# Tuning a nanobody against a bacterial acylphosphatase

The target, a bacterial acylphosphatase: MKKRVHVFYSGRVQGVGFRMMAEETAHTLGVVGWVKNLRDRRVELVAEGEDGTLREFLDALHAGAMKNFIQQVEVSWSNASDTFNEFEIRYS

The starting binder, a 112-residue nanobody: EVQLVESGGGLVQAGGSLRLSCVASGITISTLLMAWYRQPPGNERDWVATIGRRGTEYADSVKGRFTVSRDNAKNTLYLQMNSLEPEDTATYYCWDITNDIWGQGTLVTVSS

Predicted starting complex, target first:
Amino acid sequence: MKKRVHVFYSGRVQGVGFRMMAEETAHTLGVVGWVKNLRDRRVELVAEGEDGTLREFLDALHAGAMKNFIQQVEVSWSNASDTFNEFEIRYS
Amino acid sequence: EVQLVESGGGLVQAGGSLRLSCVASGITISTLLMAWYRQPPGNERDWVATIGRRGTEYADSVKGRFTVSRDNAKNTLYLQMNSLEPEDTATYYCWDITNDIWGQGTLVTVSS
């Protein structure tokens, strides 16, 4: 069943290559959506895919090379919108 | 054993150029997510640039002056640094983000 996850990351998450790591991980796993930097220094991420795939995606990001940059993660789950066909970095 | 070895640092006058190299052994870097970081004297490591399969990103302080690239045949990551400023003085490190491996660093000193 396809799901959507909406995530906010706090910590030293901007200016460290985090968005590119998310993009590479998403392409490897077949996850679609986007990631962007927020003005308040957080990173916002939206991802869609099968429930198990999304959980694998989040696990990979949270346990990866940048795990010590992440201080707080806020996660919200919902049904997929099916409006994405790739994973992209958005710029504000 | 996987190693990243930086070289090409040195003393250069403001306005000058240097090209740093990061030679990888034990892994193939052609599709890896790699970055350059720098540590100014007495400060924390600051991000400089990241290169992945789909593109590159640069810190605002180096945009237009620095270019990251790689030579897959030589398994080497490069940082071309132009229009150097004294504020660019730092030890420069390459980082294999995918495998979480750092090099030992190469010192760049920019004199005014």

The site is mostly helical. One target helix presents M20 and M21 alongside the charged or polar R19, E23, E24 and H27. A second patch runs from A63 and G64 to A65, M66 and F69, and a loop from R12 to G17 borders the site.

The nanobody meets the first helix with CDR1 and CDR2, the second patch with CDR3, and the loop with its framework. Numbering is sequential along each chain, with no antibody scheme applied. Every structure and binding outcome here comes from computation, and nothing has been measured. Each variant is compared with the parent sequence, meaning the best design up to that point.

## CDR loops across the site

Binding with R53P/D100R is predicted to worsen. In the parent, R53 of CDR2 makes a salt bridge and a backbone hydrogen bond with target E24, while D100 of CDR3 rests against target A65. The variant has no reliable pose, so its new contacts are unknown and neither mutation can be singled out.

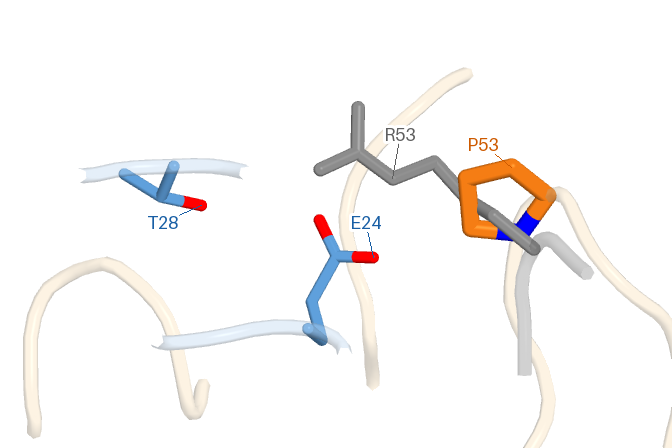
R53P near target E24 and T28, with the old side chain in gray, the new one in orange and target residues in blue. In every panel, a dashed line is a polar contact in that particular model; the discussion ignores those that don't recur across predictions.

According to the prediction, L33A/E57G makes the binder worse at holding the target. L33 in CDR1 covers target M20 and M21, whereas alanine meets only E24. Glycine at 57 gives up a salt bridge to target R19, a hydrogen bond to Y91 and most contact with M20. The pose shifts and CDR3 loses target M66, plausibly because so much side chain has been removed.

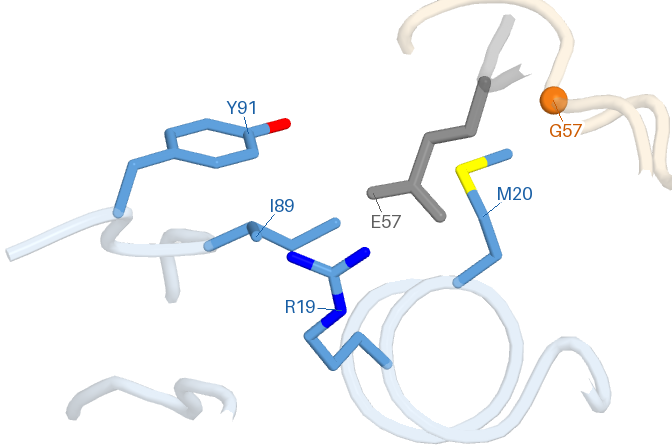
E57G with target R19, M20, I89 and Y91.

Carrying R53P/W95Y/I97F, the binder is expected to bind better than the parent sequence. P53 trades arginine's polar bonds for packing against target E24. In CDR3, Y95 touches less than tryptophan did but hydrogen bonds to the backbone of target A65. F97 spans target M21 and M66, where isoleucine reached only M66, and aromatic rings generally pair well with methionine. The credit can't be divided, and all three mutations enter the parent sequence.

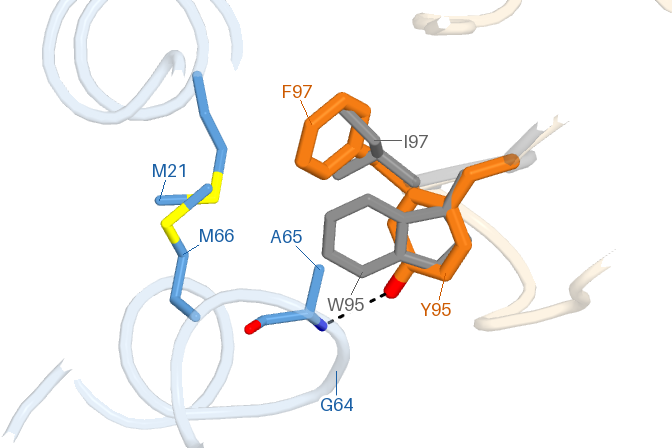
W95Y and I97F with target M21, G64, A65 and M66, the old binder laid onto the new pose.

## CDR2 along the M20 helix

Predicted binding with R54Y/G55W worsens sharply. In the current parent, R54 lies against target H27 and hydrogen bonds to it, while G55 only grazes target M20. The variant finds no dependable pose. Two large rings side by side may crowd the helix, or the loop may resist one of them.

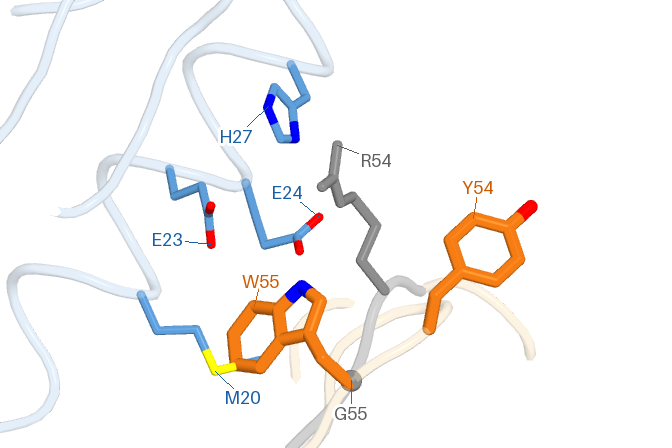
G55W and R54Y with target M20, E23, E24 and H27, the variant laid onto the earlier design's pose.

According to the prediction, G55R makes the binder no better or worse at holding the target. Where glycine offered almost nothing, arginine lays its chain on target M20 and forms a salt bridge with E23. The chemistry looks suitable, but the added contacts bring no clear gain, and the parent keeps G55.

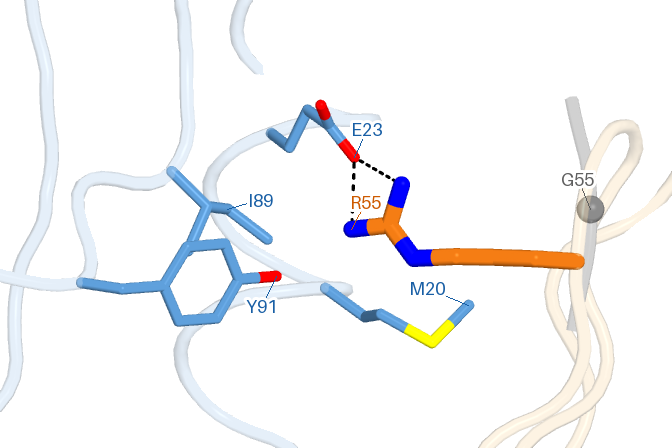
G55R with target M20, E23, I89 and Y91.

Carrying E57A, the binder is predicted to bind much like the parent sequence. Alanine loses the salt bridge to target R19 and hardly reaches M20. That suggests the glutamate contributes little overall, perhaps because its charge pair only just repays the cost of shedding water. The parent is unchanged.

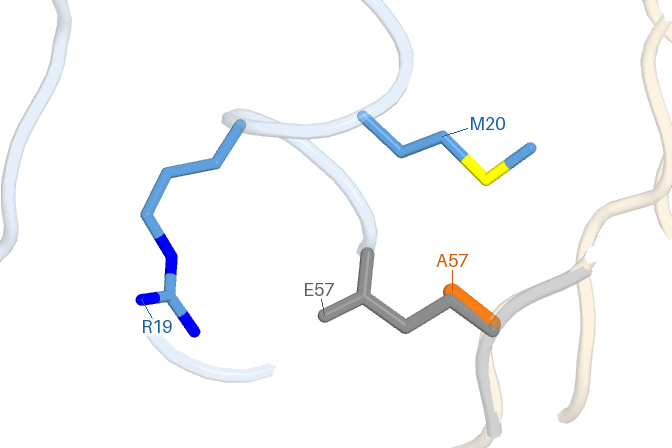
E57A with target R19 and M20.

Binding with R54L holds in the model. Leucine drops the hydrogen bond to target H27 but packs along E23, E24 and H27, and the binder's backbone here hydrogen bonds to E24. These contacts seem a fair exchange for the old ones, and R54 stays in the parent.

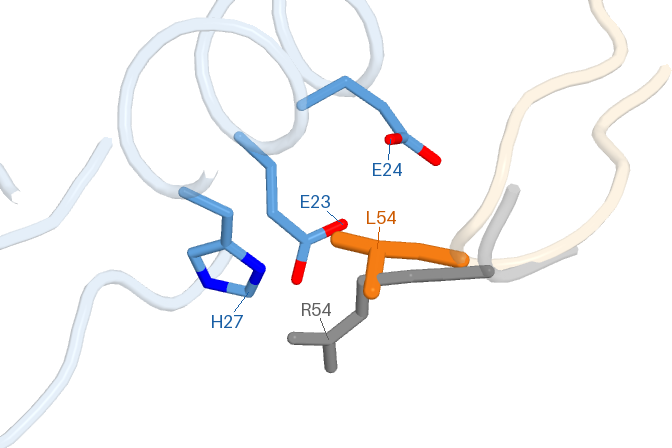
R54L with target E23, E24 and H27.

## Around the target's methionines

According to the prediction, E57M/D100R makes the binder better at holding the target. M57 gives up the salt bridge to target R19 and keeps the packing on M20, now with a nonpolar side chain. R100 settles against target A63 and G64, whereas aspartate only skimmed G64 and A65. Either change could be responsible, and both join the parent sequence. It now includes R53P and D100R, the pair that fared worse in the starting design, so context evidently matters.

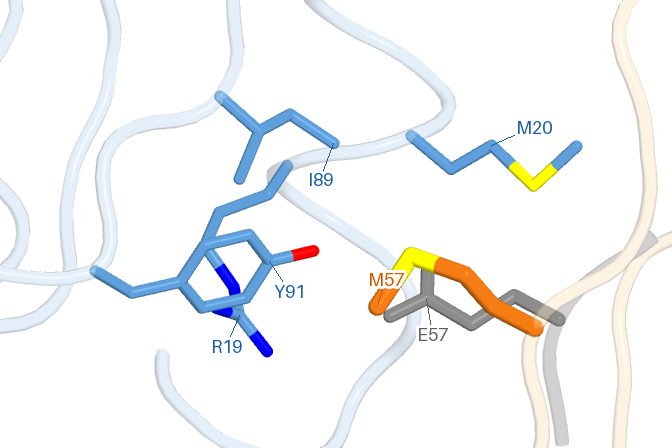
E57M with target R19, M20, I89 and Y91.

Carrying F97I, the binder is expected to bind far worse than the parent sequence. This restores the starting residue and removes the ring that bridges target M21 and M66, and no convincing pose remains. The shorter, branched isoleucine probably can't fill that space, at least in a binder that now has Y95 in place of tryptophan.

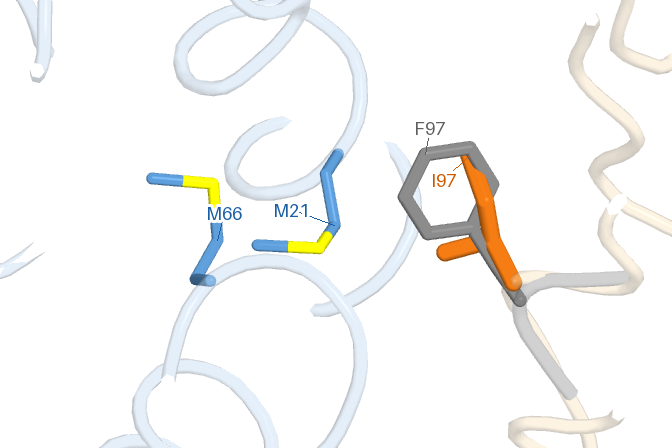
F97I with target M21 and M66.

Modelled binding with T50F/R100T worsens greatly. T50 in CDR2 sits on target M20, but phenylalanine contacts M21 instead, and the binder's L33 loses M20 too. T100 keeps target G64 and loses A63. The ring may disrupt the fit around M20, though the shorter side chain at 100 could share the blame.

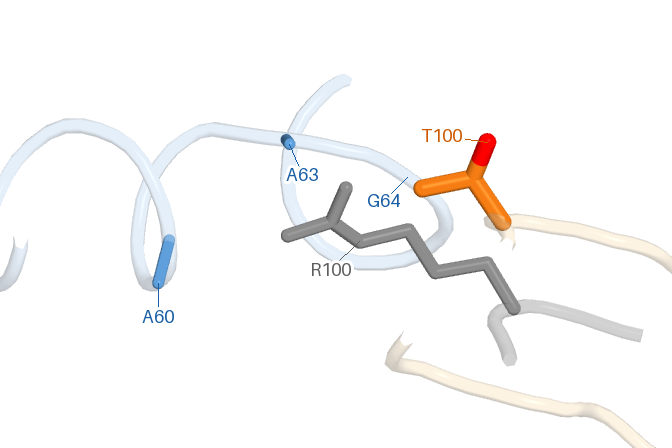
R100T with target A60, A63 and G64.

According to the prediction, L33R/G55S/F97L makes the binder much worse at holding the target. In the parent, L33 touches target M20, M21 and E24, G55 brushes M20, and F97 covers M21 and M66. The variant can't be placed with confidence. A charge against the methionines and the loss of the ring at 97 are both plausible causes.

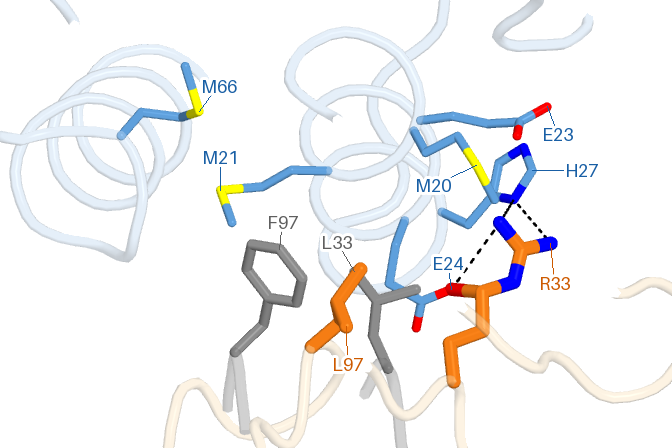
L33R and F97L with target M20, M21, E23, E24, H27 and M66.

Carrying G55R, the binder is predicted to bind better than the present parent sequence. As before, arginine lies on target M20 and pairs with E23, and this time the binder's R54 also gains a salt bridge to target E24. The same mutation was neutral before E57M/D100R arrived. The extra bridge may explain the difference, as may the removal of a nearby negative charge at 57. R55 is carried forward.

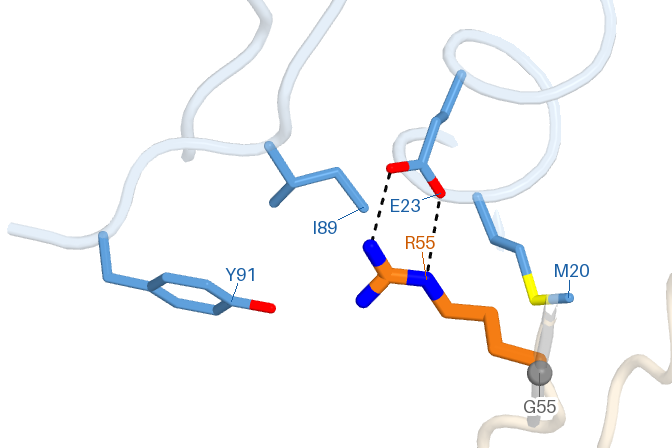
G55R in the newer parent, with target M20, E23, I89 and Y91.

Binding with T50D is predicted to worsen. Both residues contact target M20, so the contacts alone don't explain the drop. A likely reason is that aspartate puts a charge against a nonpolar side chain, with no partner to make up for the water it loses.

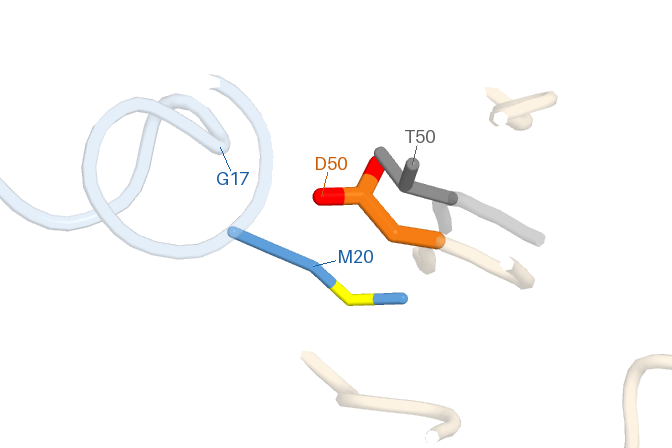
T50D with target G17 and M20.

According to the prediction, L33F makes the binder far worse at holding the target. Phenylalanine touches the same target residues as leucine: M20, M21 and E24. Elsewhere, however, the binder's F97 loses target M66 and its R54 loses the bridge to E24. The ring seems too bulky here, unsettling contacts on both sides.

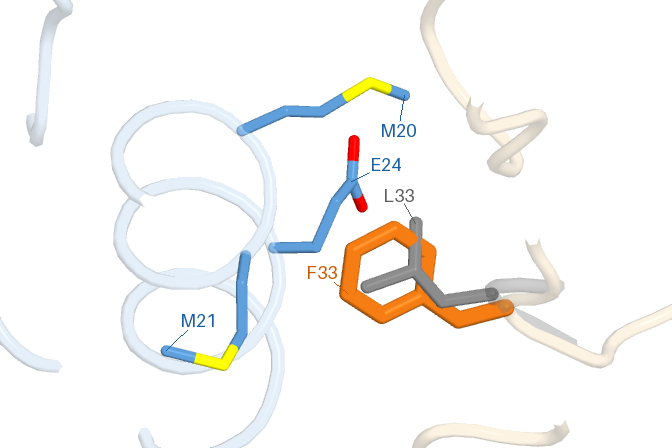
L33F with target M20, M21 and E24.

## CDR3 beside A63, G64 and A65

Carrying R100H, the binder is expected to bind about as well as the parent sequence. Histidine rests on target A63 and G64 just as arginine does. Since it is mostly uncharged at neutral pH, covering these small residues may matter more than a positive charge. The parent retains R100.

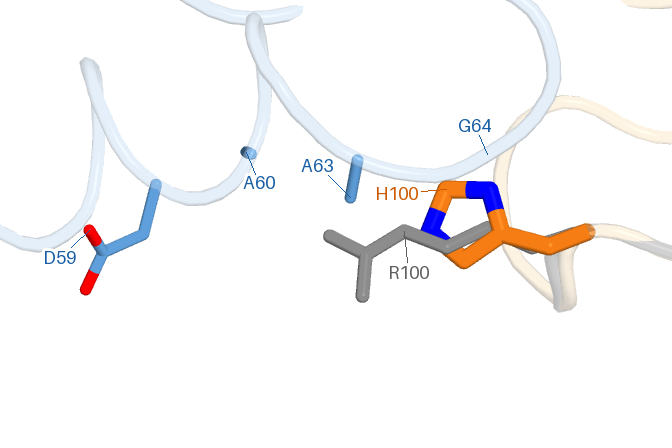
R100H with target D59, A60, A63 and G64.

Computed binding with Y95E worsens steeply. Tyrosine both packs against target A65 and hydrogen bonds to its backbone, while glutamate scarcely reaches it. The binder's F97 also loses target M66, and its R54 loses the bridge to E24. A new hydrogen bond from R100 to the backbone of target A63 does not make up for this.

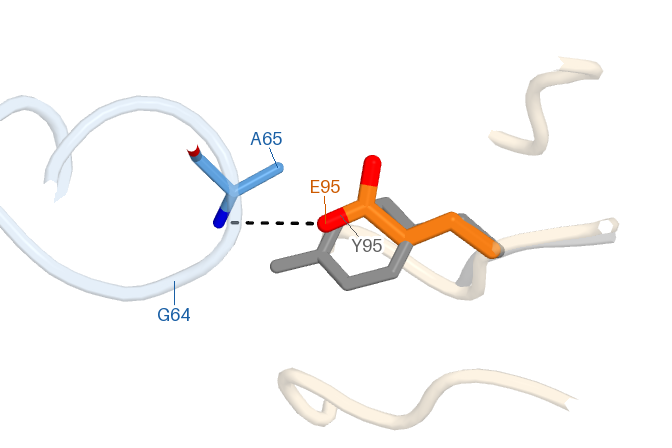
Y95E with target G64 and A65.

According to the prediction, Y95S makes the binder much worse at holding the target. No trustworthy pose emerges. Serine has a hydroxyl, as tyrosine does, but is probably too short to bring it to target A65, and it has no ring to fill the gap.

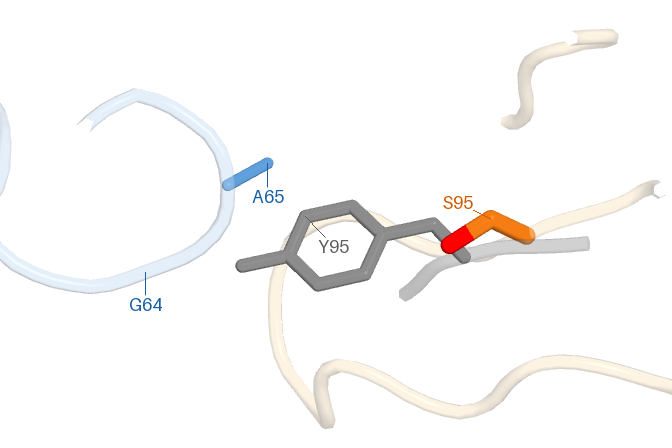
Y95S with target G64 and A65.

Carrying Y95F, the binder is predicted to bind far worse than the parent sequence. Phenylalanine still packs against target A65 and adds G64, but the hydrogen bond to the backbone is gone. Only the hydroxyl has been removed, so together with the serine result this suggests the position needs both the ring and the hydrogen bond donor at its tip.

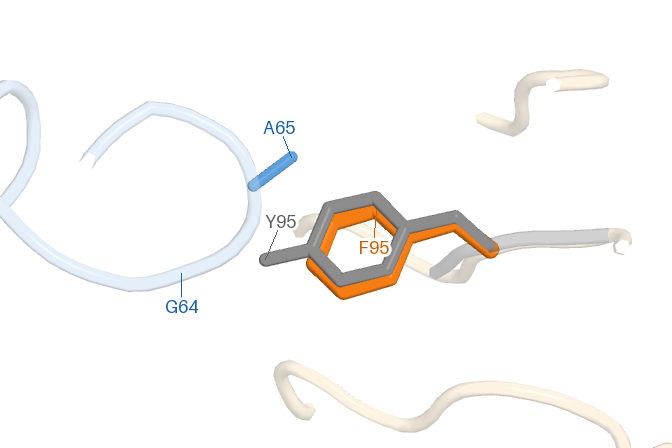
Y95F with target G64 and A65.

## The CDR2 face

Binding with T50V/R54L/M57G worsens in the model. V50 still contacts target M20, but G57 nearly lets go of it, and the binder's L33 loses it as well. L54 makes no lasting contact, where arginine held target E24 and H27. R54L alone was neutral in an earlier parent, so the cost may come from the new context or from the thinner cover over M20.

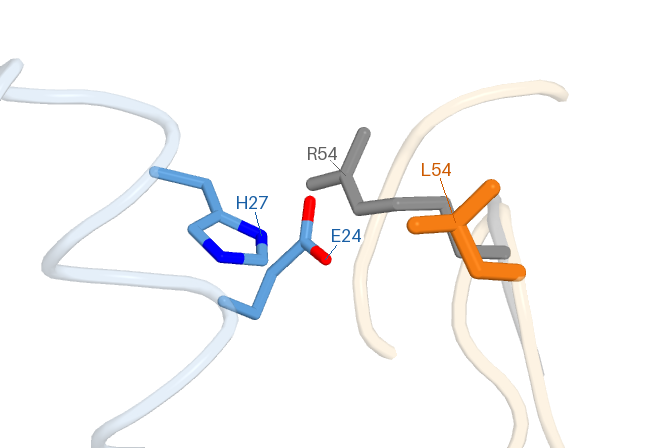
R54L with target E24 and H27.

## What this target wants

The best design overall carries R53P/G55R/E57M/W95Y/I97F/D100R. It is predicted to bind far better than the starting nanobody, with moderate confidence in the modelled interface.

Its sequence: EVQLVESGGGLVQAGGSLRLSCVASGITISTLLMAWYRQPPGNERDWVATIGPRRTMYADSVKGRFTVSRDNAKNTLYLQMNSLEPEDTATYYCYDFTNRIWGQGTLVTVSS

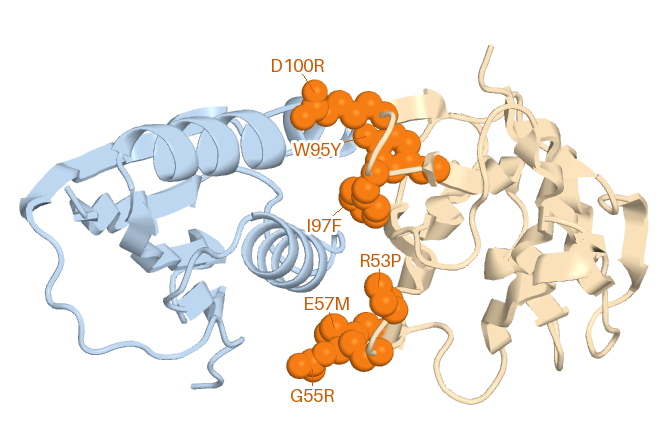
The final complex, with the target in pale blue, the binder in pale orange and side chains that differ from the start as orange spheres.

The predictions favor a closely fitted, mostly nonpolar cover over the target's methionines. On the binder, that means phenylalanine at 97 to bridge target M21 and M66, leucine at 33 over M20 and M21, and a small, uncharged threonine at 50 against M20. Tyrosine at 95 appears just as important, with its ring on target A65 and its hydroxyl bonded to the backbone.

Around that core, the predictions favor arginine at binder position 55, facing target E23, though its benefit depends on the surrounding sequence. R54 engages target E24 and H27, and P53 and M57 fit without being shown to help individually. Either arginine or histidine serves at 100. The framework, never mutated here, holds the target's R12 to G17 loop through Y37, E44, R45, D46 and W47.

The changes to avoid, on these predictions, are a ring at 33, a negative charge at 50, a return to isoleucine at 97, and glutamate, serine or even phenylalanine at 95. Large rings at 50, 54 and 55 are also suspect, though each was tried only in combination.